Q: What surface does this minibinder cover on its target, a ricin B lectin domain-containing protein from Sistotremastrum?

A: It covers a patch made mostly of loops, where exposed hydrophobic side chains lie among polar and charged ones. Every structure and outcome here is computed rather than measured.

Q: The target sequence is: MPLEEGVYDIKNIVKQKPLLVFSNSDEGTPVAAIDSKGSWQTKFVVKWIAGSRYTITSQALTWNVGANNEKNYPFATRHYFEWAIEEAGNGTYRIHEPYDNSYLYLPEGEGTVRVLKRGATGGDDEKWNFVKEK

The 66-residue starting binder is: MRKTLEERKEQLKRFREEFGDEIAIEILILIGEDKGMTLEELKEIVKDEDEEFKKKAVKQLEAFFN

The two are predicted to dock like this:
Amino acid sequence: MPLEEGVYDIKNIVKQKPLLVFSNSDEGTPVAAIDSKGSWQTKFVVKWIAGSRYTITSQALTWNVGANNEKNYPFATRHYFEWAIEEAGNGTYRIHEPYDNSYLYLPEGEGTVRVLKRGATGGDDEKWNFVKEK
Amino acid sequence: MRKTLEERKEQLKRFREEFGDEIAIEILILIGEDKGMTLEELKEIVKDEDEEFKKKAVKQLEAFFN
């Protein structure tokens, strides 16, 4: 089922950690994955643009989630950026750059807060639950 | 926006309060790497914290940045 627009926590299915934009981000500050109880920093407006293309924007902080070819991680930015968000089975989705095969994933390592991107592996670490706020 | 040393110290205190010490150190490493901070700059950020935290943080910073 195509992803509906809405406000979501975007949680990795392996580690159950939601994406988070830091409240004091600057341009280029990495987006992290941190389980933060009751945190408004994990709420993202996911807006449908066309096809499988969406924008992802922090609801409270208004930072866009973006990427480029120089960094292997997503970051907070004021620049416009569209992600491809596509079904990955069992109500999960994968998130990738539309012109590159770079998929968001959580690297291995207990305690890590990093979100990285790489070529698709098909693994569960690339799969996300979009947990709708309302 | 650019942050001063004092702003980064305050930011660290907020990370410790919100996420706990282990996660706060991981965030410091993440941001330090992104901003190209030196080990010495990162040590200054933790300097005003309690001794137990400083020991743990410096150990992890040295392991990552050395």

The first step is E26Y/F64M. Binder E26, in helix 2, rests against target G111 and V113, while F64, in helix 4, grazes target R114. How does it fare?

A: It ranks far worse than the start, with no reliable placement on the target. Tyrosine may be too bulky beside that loop, though either swap could be responsible.

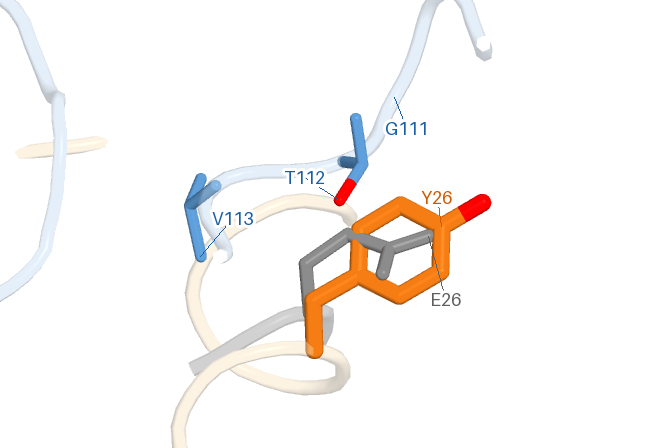
E26Y beside target G111, T112 and V113, with the old side chain gray, the new one orange and target residues blue. Here and below, any dashes link polar atoms that lie close in one sampled model; the text follows the consensus of the predictions, so the two can differ.

Q: Q11T/F19M changes helix 1, where Q11 hydrogen-bonds to target N24 and F19 covers target L20, I34 and S36. What happens?

A: The pair is predicted to be very harmful, leaving the pose uncertain. Threonine may fall short of target N24, and methionine lacks the ring's broad packing face.

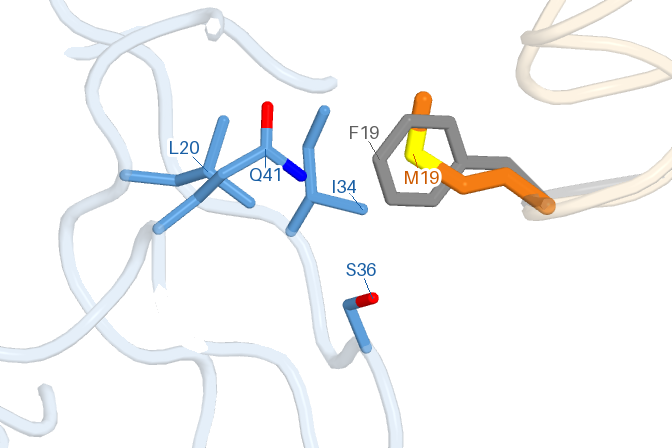
F19M, overlaid on the earlier pose, with target L20, I34 and S36.

Q: What about Q11L/L30V? Q11 has that bond to target N24, and L30, in helix 2, lies against target P30, V113 and R114.

A: It ranks far worse, and no dependable pose emerges. Leucine's side chain cannot hydrogen-bond, and the shorter valine may leave a gap.

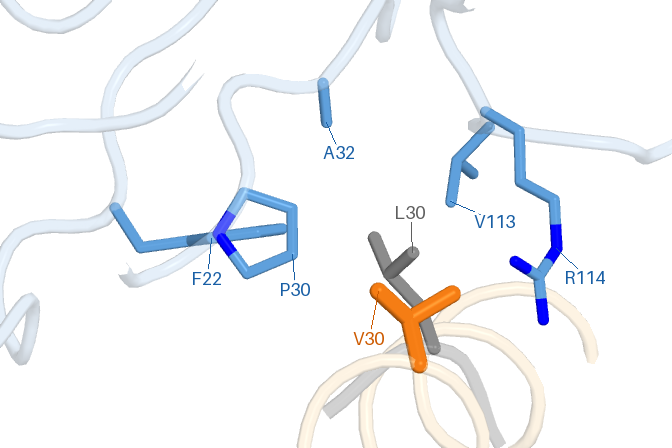
L30V among target P30, V113 and R114.

Q: F15I/E26Y alters F15, which touches target F22, and E26, next to target G111 and V113. How does that rank?

A: Far worse, without a convincing placement. Losing an aromatic pairing may matter, but E26Y appears in another losing pair, so F15I cannot be singled out.

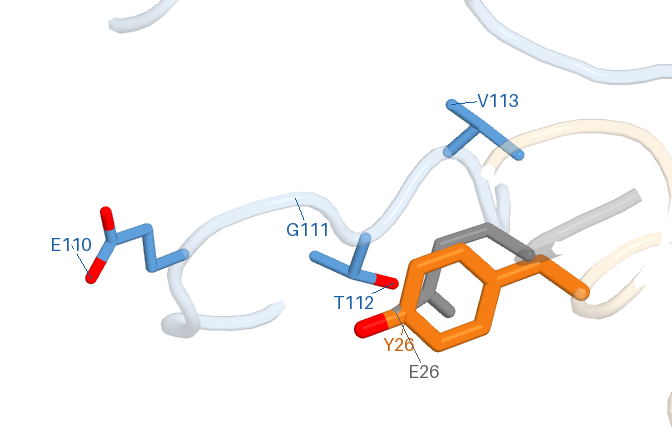
E26Y near target E110, G111, T112 and V113.

Q: And F19M/E26Q, replacing the ring over target L20 and I34 and the acid by target V113?

A: This step is predicted to be very harmful. The binder finds no clear position, so the cause is uncertain. Glutamine keeps roughly glutamate's shape, which hints that the lost ring or charge matters.

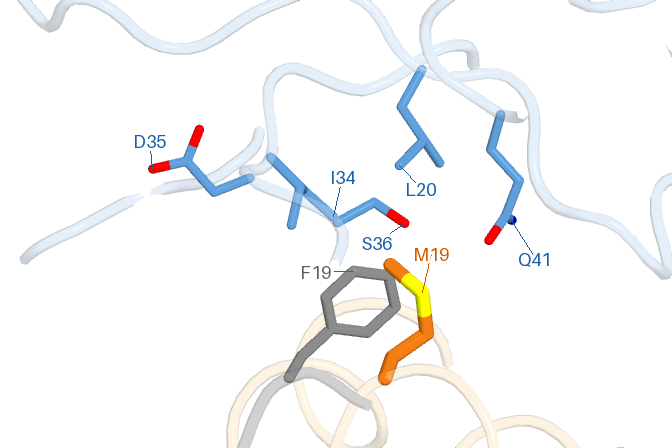
F19M facing target L20, I34 and S36.

Q: In L30M/E33K, the old leucine contacts target P30, V113 and R114, and E33 forms a salt bridge with that arginine. What is the result?

A: It ranks far worse, with the pose unresolved. Lysine probably turns attraction to target R114 into repulsion, though methionine may contribute.

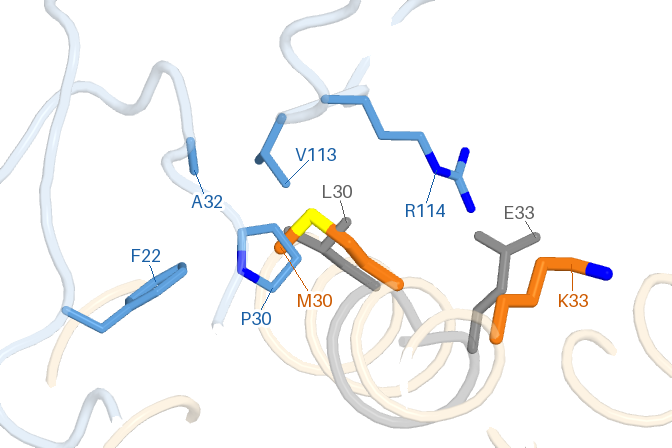
L30M/E33K with target P30, V113 and R114.

Q: F19V/L30D changes both the ring on target L20, I34 and S36 and the leucine on target P30, V113 and R114. What follows?

A: The design ranks worse, and the binder shifts. V19 meets target F22 and I34, while D30 touches target P30 and Y73 and pairs with target R114. Binder E26 and I27 lose packing, which may outweigh the new polar contacts.

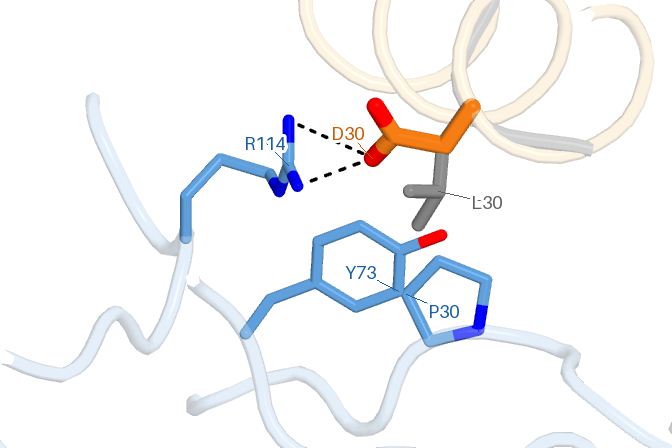
L30D with target P30, Y73 and R114, the old binder overlaid on the new pose.

Q: How about I23M/L30K? I23, in helix 2, sits on target I34 and V113, and L30 reaches target P30, V113 and R114.

A: Together they are predicted to be very harmful, yielding no trustworthy pose. A positive charge between hydrophobic residues and an arginine is a plausible cause.

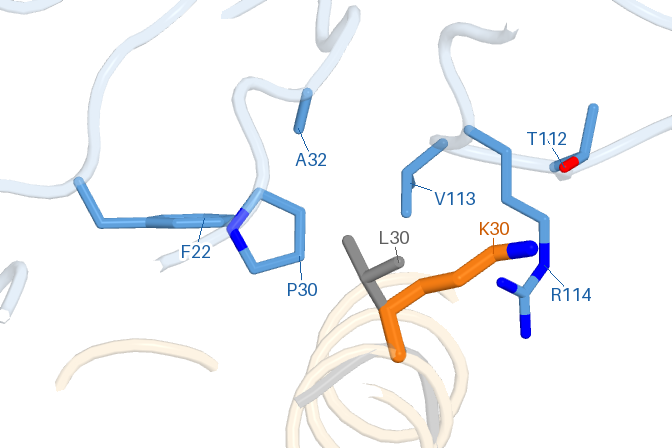
L30K, overlaid on the earlier pose, near target P30, V113 and R114.

Q: In R16K/K35N, R16 has no lasting target contact, while K35 makes a salt bridge with target D26. Where does this land?

A: It ranks worse. Neither new residue holds a contact, the pose moves, and binder I23 and E26 come off target V113. The missing salt bridge is the likelier reason.

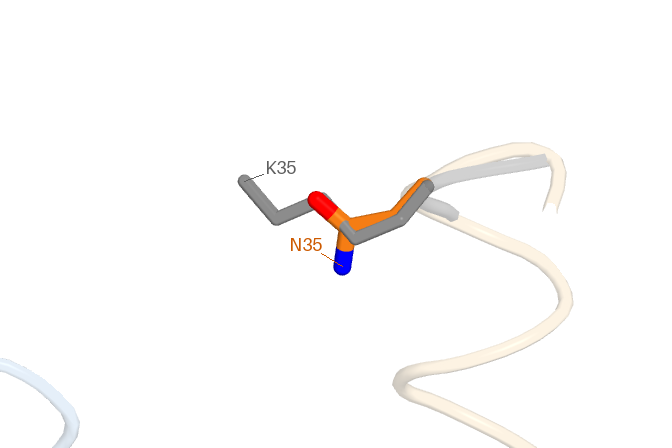
K35N, with the old binder overlaid on the new pose.

Q: E18K/E26L replaces E18, which hydrogen-bonds from helix 1 to target S36 and Q41, and E26, on target G111 and V113. What is predicted?

A: The step is predicted to be very harmful, with no settled arrangement. Removing both acids may upset polar interactions around the patch.

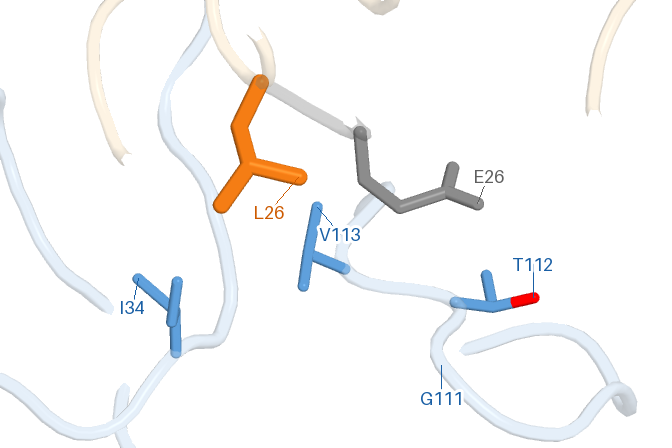
E26L beside target G111, T112 and V113.

Q: What of K3T/D34N? K3, in a loop, bonds to the backbone of target N24 and pairs with target D26. D34 touches target P30, pairs with target K71 and hydrogen-bonds to target Y73.

A: That ranks far worse and cannot be placed reliably. Both swaps remove a charged partner, but their shares of the loss are unknown.

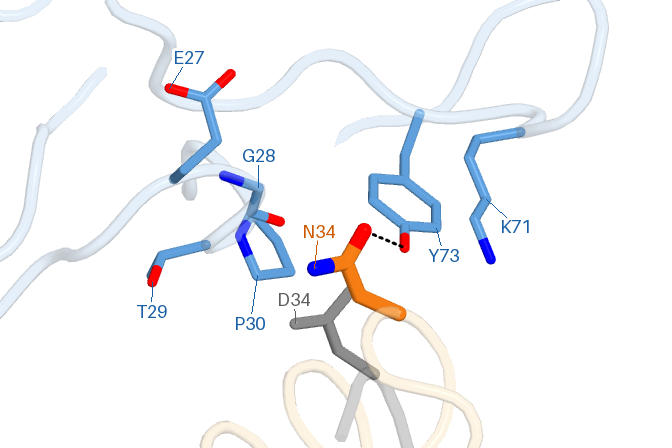
D34N near target P30, K71 and Y73.

Q: M1K/F19E changes M1, which only brushes target D26, and F19, over target L20, I34 and S36. How does it do?

A: It is predicted to be harmful. K1 holds no contact, and in a shifted pose E19 touches target F22 and pairs with target K37. That bridge probably fails to repay the lost hydrophobic cover.

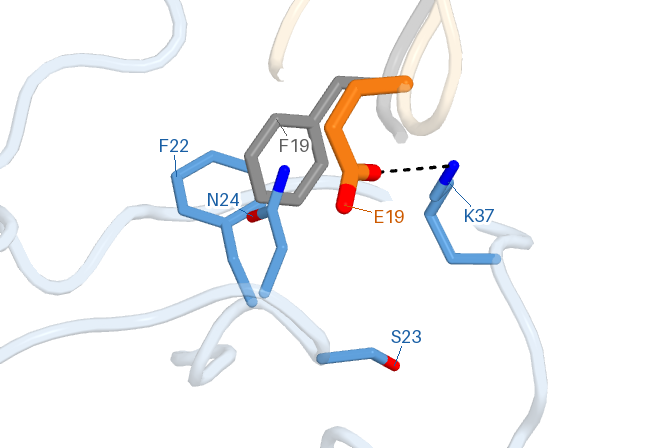
F19E with target F22 and K37, the old binder overlaid on the new pose.

Q: And E18Q/F64W, where E18 bonds to target S36 and Q41 and F64 skims target R114?

A: It ranks far worse. There is no credible pose to explain why, although tryptophan's bulk or the lost charge could be involved.

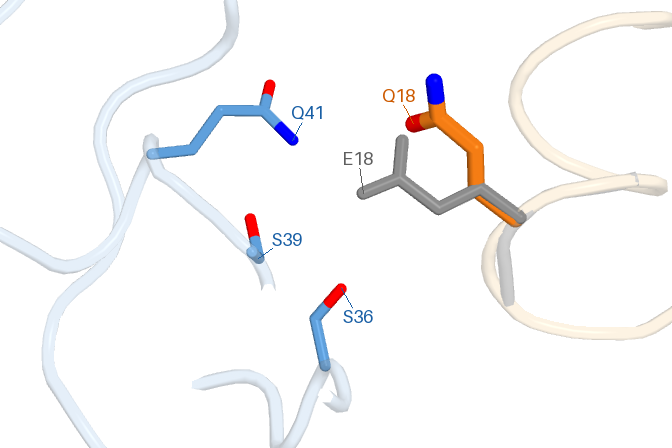
E18Q, overlaid on the earlier pose, with target S36, S39 and Q41.

Q: F19V/E33R swaps the ring on target L20 and I34 and the acid paired with target R114. What comes of it?

A: This pair is predicted to be very harmful, and its placement is uncertain. Valine covers less surface, and the facing arginines probably repel.

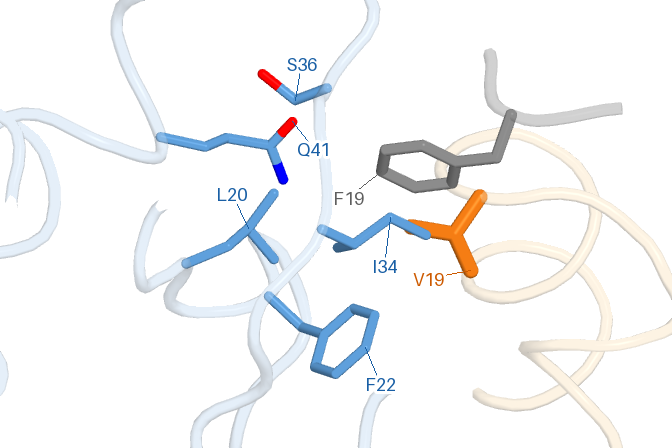
F19V among target L20, F22, I34 and S36.

Q: In I27A/D34E, I27 lies on target F22 and I34, and D34 meets target P30, K71 and Y73. How does it compare?

A: It ranks far worse, lacking a well-defined pose. Alanine may hollow out the hydrophobic center, and the longer acid may fit poorly.

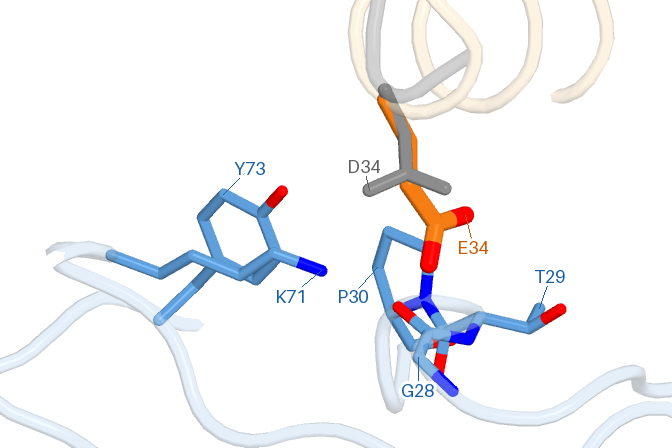
D34E, overlaid on the earlier pose, near target P30, K71 and Y73.

Q: What about F19V/I27M? Both old residues touch target I34, with F19 also on target L20 and I27 on target F22.

A: The combination is predicted to be very harmful. No firm pose appears, perhaps because neighboring parts of the same hydrophobic contact are reshaped at once.

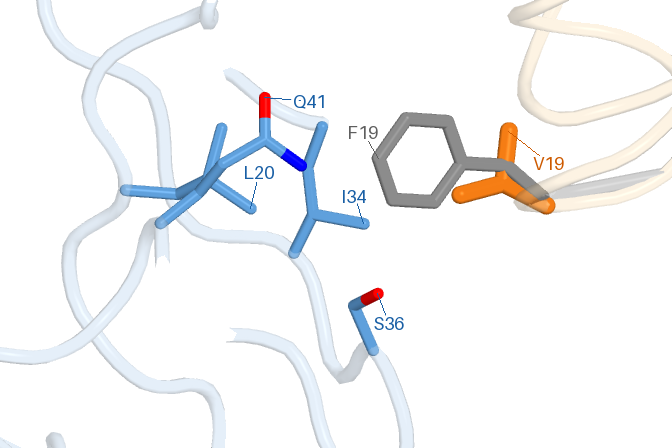
F19V, overlaid on the earlier pose, with target L20, I34 and S36.

Q: L30I/D34A changes the leucine on target P30, V113 and R114 and the aspartate by target P30, K71 and Y73. What happens?

A: It ranks far better than the start and becomes the best design so far. I30 rests on target V113 and R114, and A34 on target P30 and Y73. Binder I31 now reaches target T29, and K35 bonds to the backbone of target E27. Alanine may let helix 2 settle closer, outweighing the salt bridges lost at binder positions 3 and 34, but neither swap is tested alone.

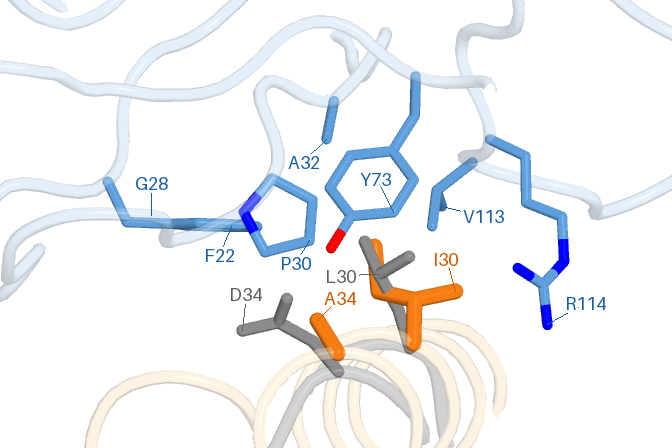
L30I/D34A with target P30, Y73, V113 and R114.

Q: On that design, Q11D/I45V alters Q11, bonded to target N24, and I45, in helix 3 with no steady target contact. How does it rank?

A: Better, so both swaps carry forward. D11 still touches and hydrogen-bonds to target N24. A charged acceptor may suit that amide, but the unchanged contacts do not explain the gain, and V45 could contribute.

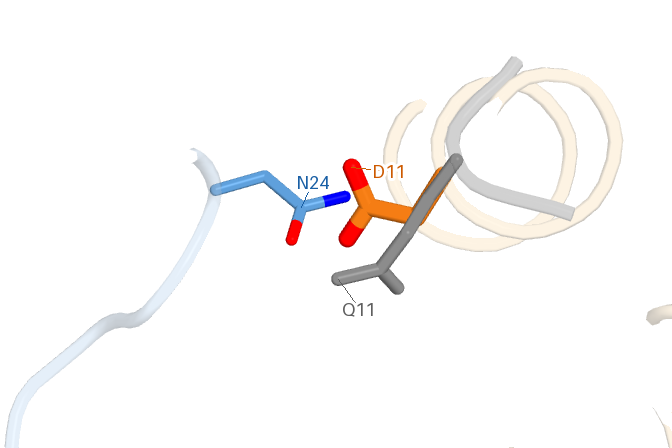
Q11D beside target N24.

Q: From there, K3A/E18R replaces K3, which bonds to the backbone of target N24 and touches target D26, and E18, bonded to target Q41. What is the outcome?

A: It ranks worse than the best design so far and is dropped. A3 loses contact, while R18 hydrogen-bonds to target S36 and Q41. Target F22 gains binder I30 and I31 but loses F19. Losing the lysine's anchor may be the main cost.

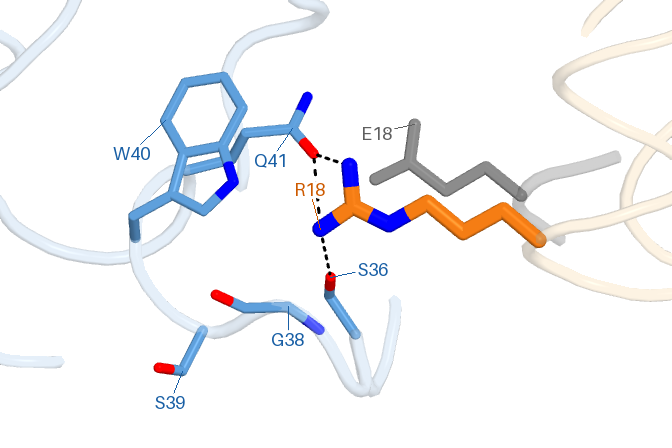
E18R near target S36, S39 and Q41.

Q: Which design is best overall?

A: The one carrying Q11D/L30I/D34A/I45V, which ranks far better than the start and has a confidently predicted interface. Its sequence is: MRKTLEERKEDLKRFREEFGDEIAIEILIIIGEAKGMTLEELKEVVKDEDEEFKKKAVKQLEAFFN

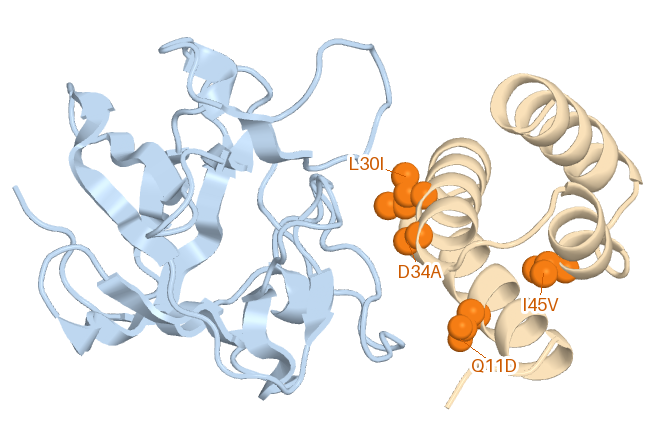
The whole final complex, with the target pale blue, the binder pale orange and side chains that differ from the start as orange spheres.

Q: What does this target want from a binder?

A: The predictions favor a hydrophobic center, with aromatic F15 and F19 and branched I23 and I27 over target L20, F22 and I34. Along helix 2, they favor I30 against target V113 and R114, together with a small A34 against target P30 and Y73.

Around that center, they favor polar partners: K3 and D11 for target N24, R14 for target S23, E18 for target Q41, E26 for the backbone of target T112 and V113, E33 for target R114, and K35 for target D26.

They argue against replacing the ring at binder position 19, shrinking 27, putting a charge at 30, making 33 positive, or giving up the acids at 18 and 26 or the lysines at 3 and 35. Because the swaps all come in pairs, each single-position preference remains an inference.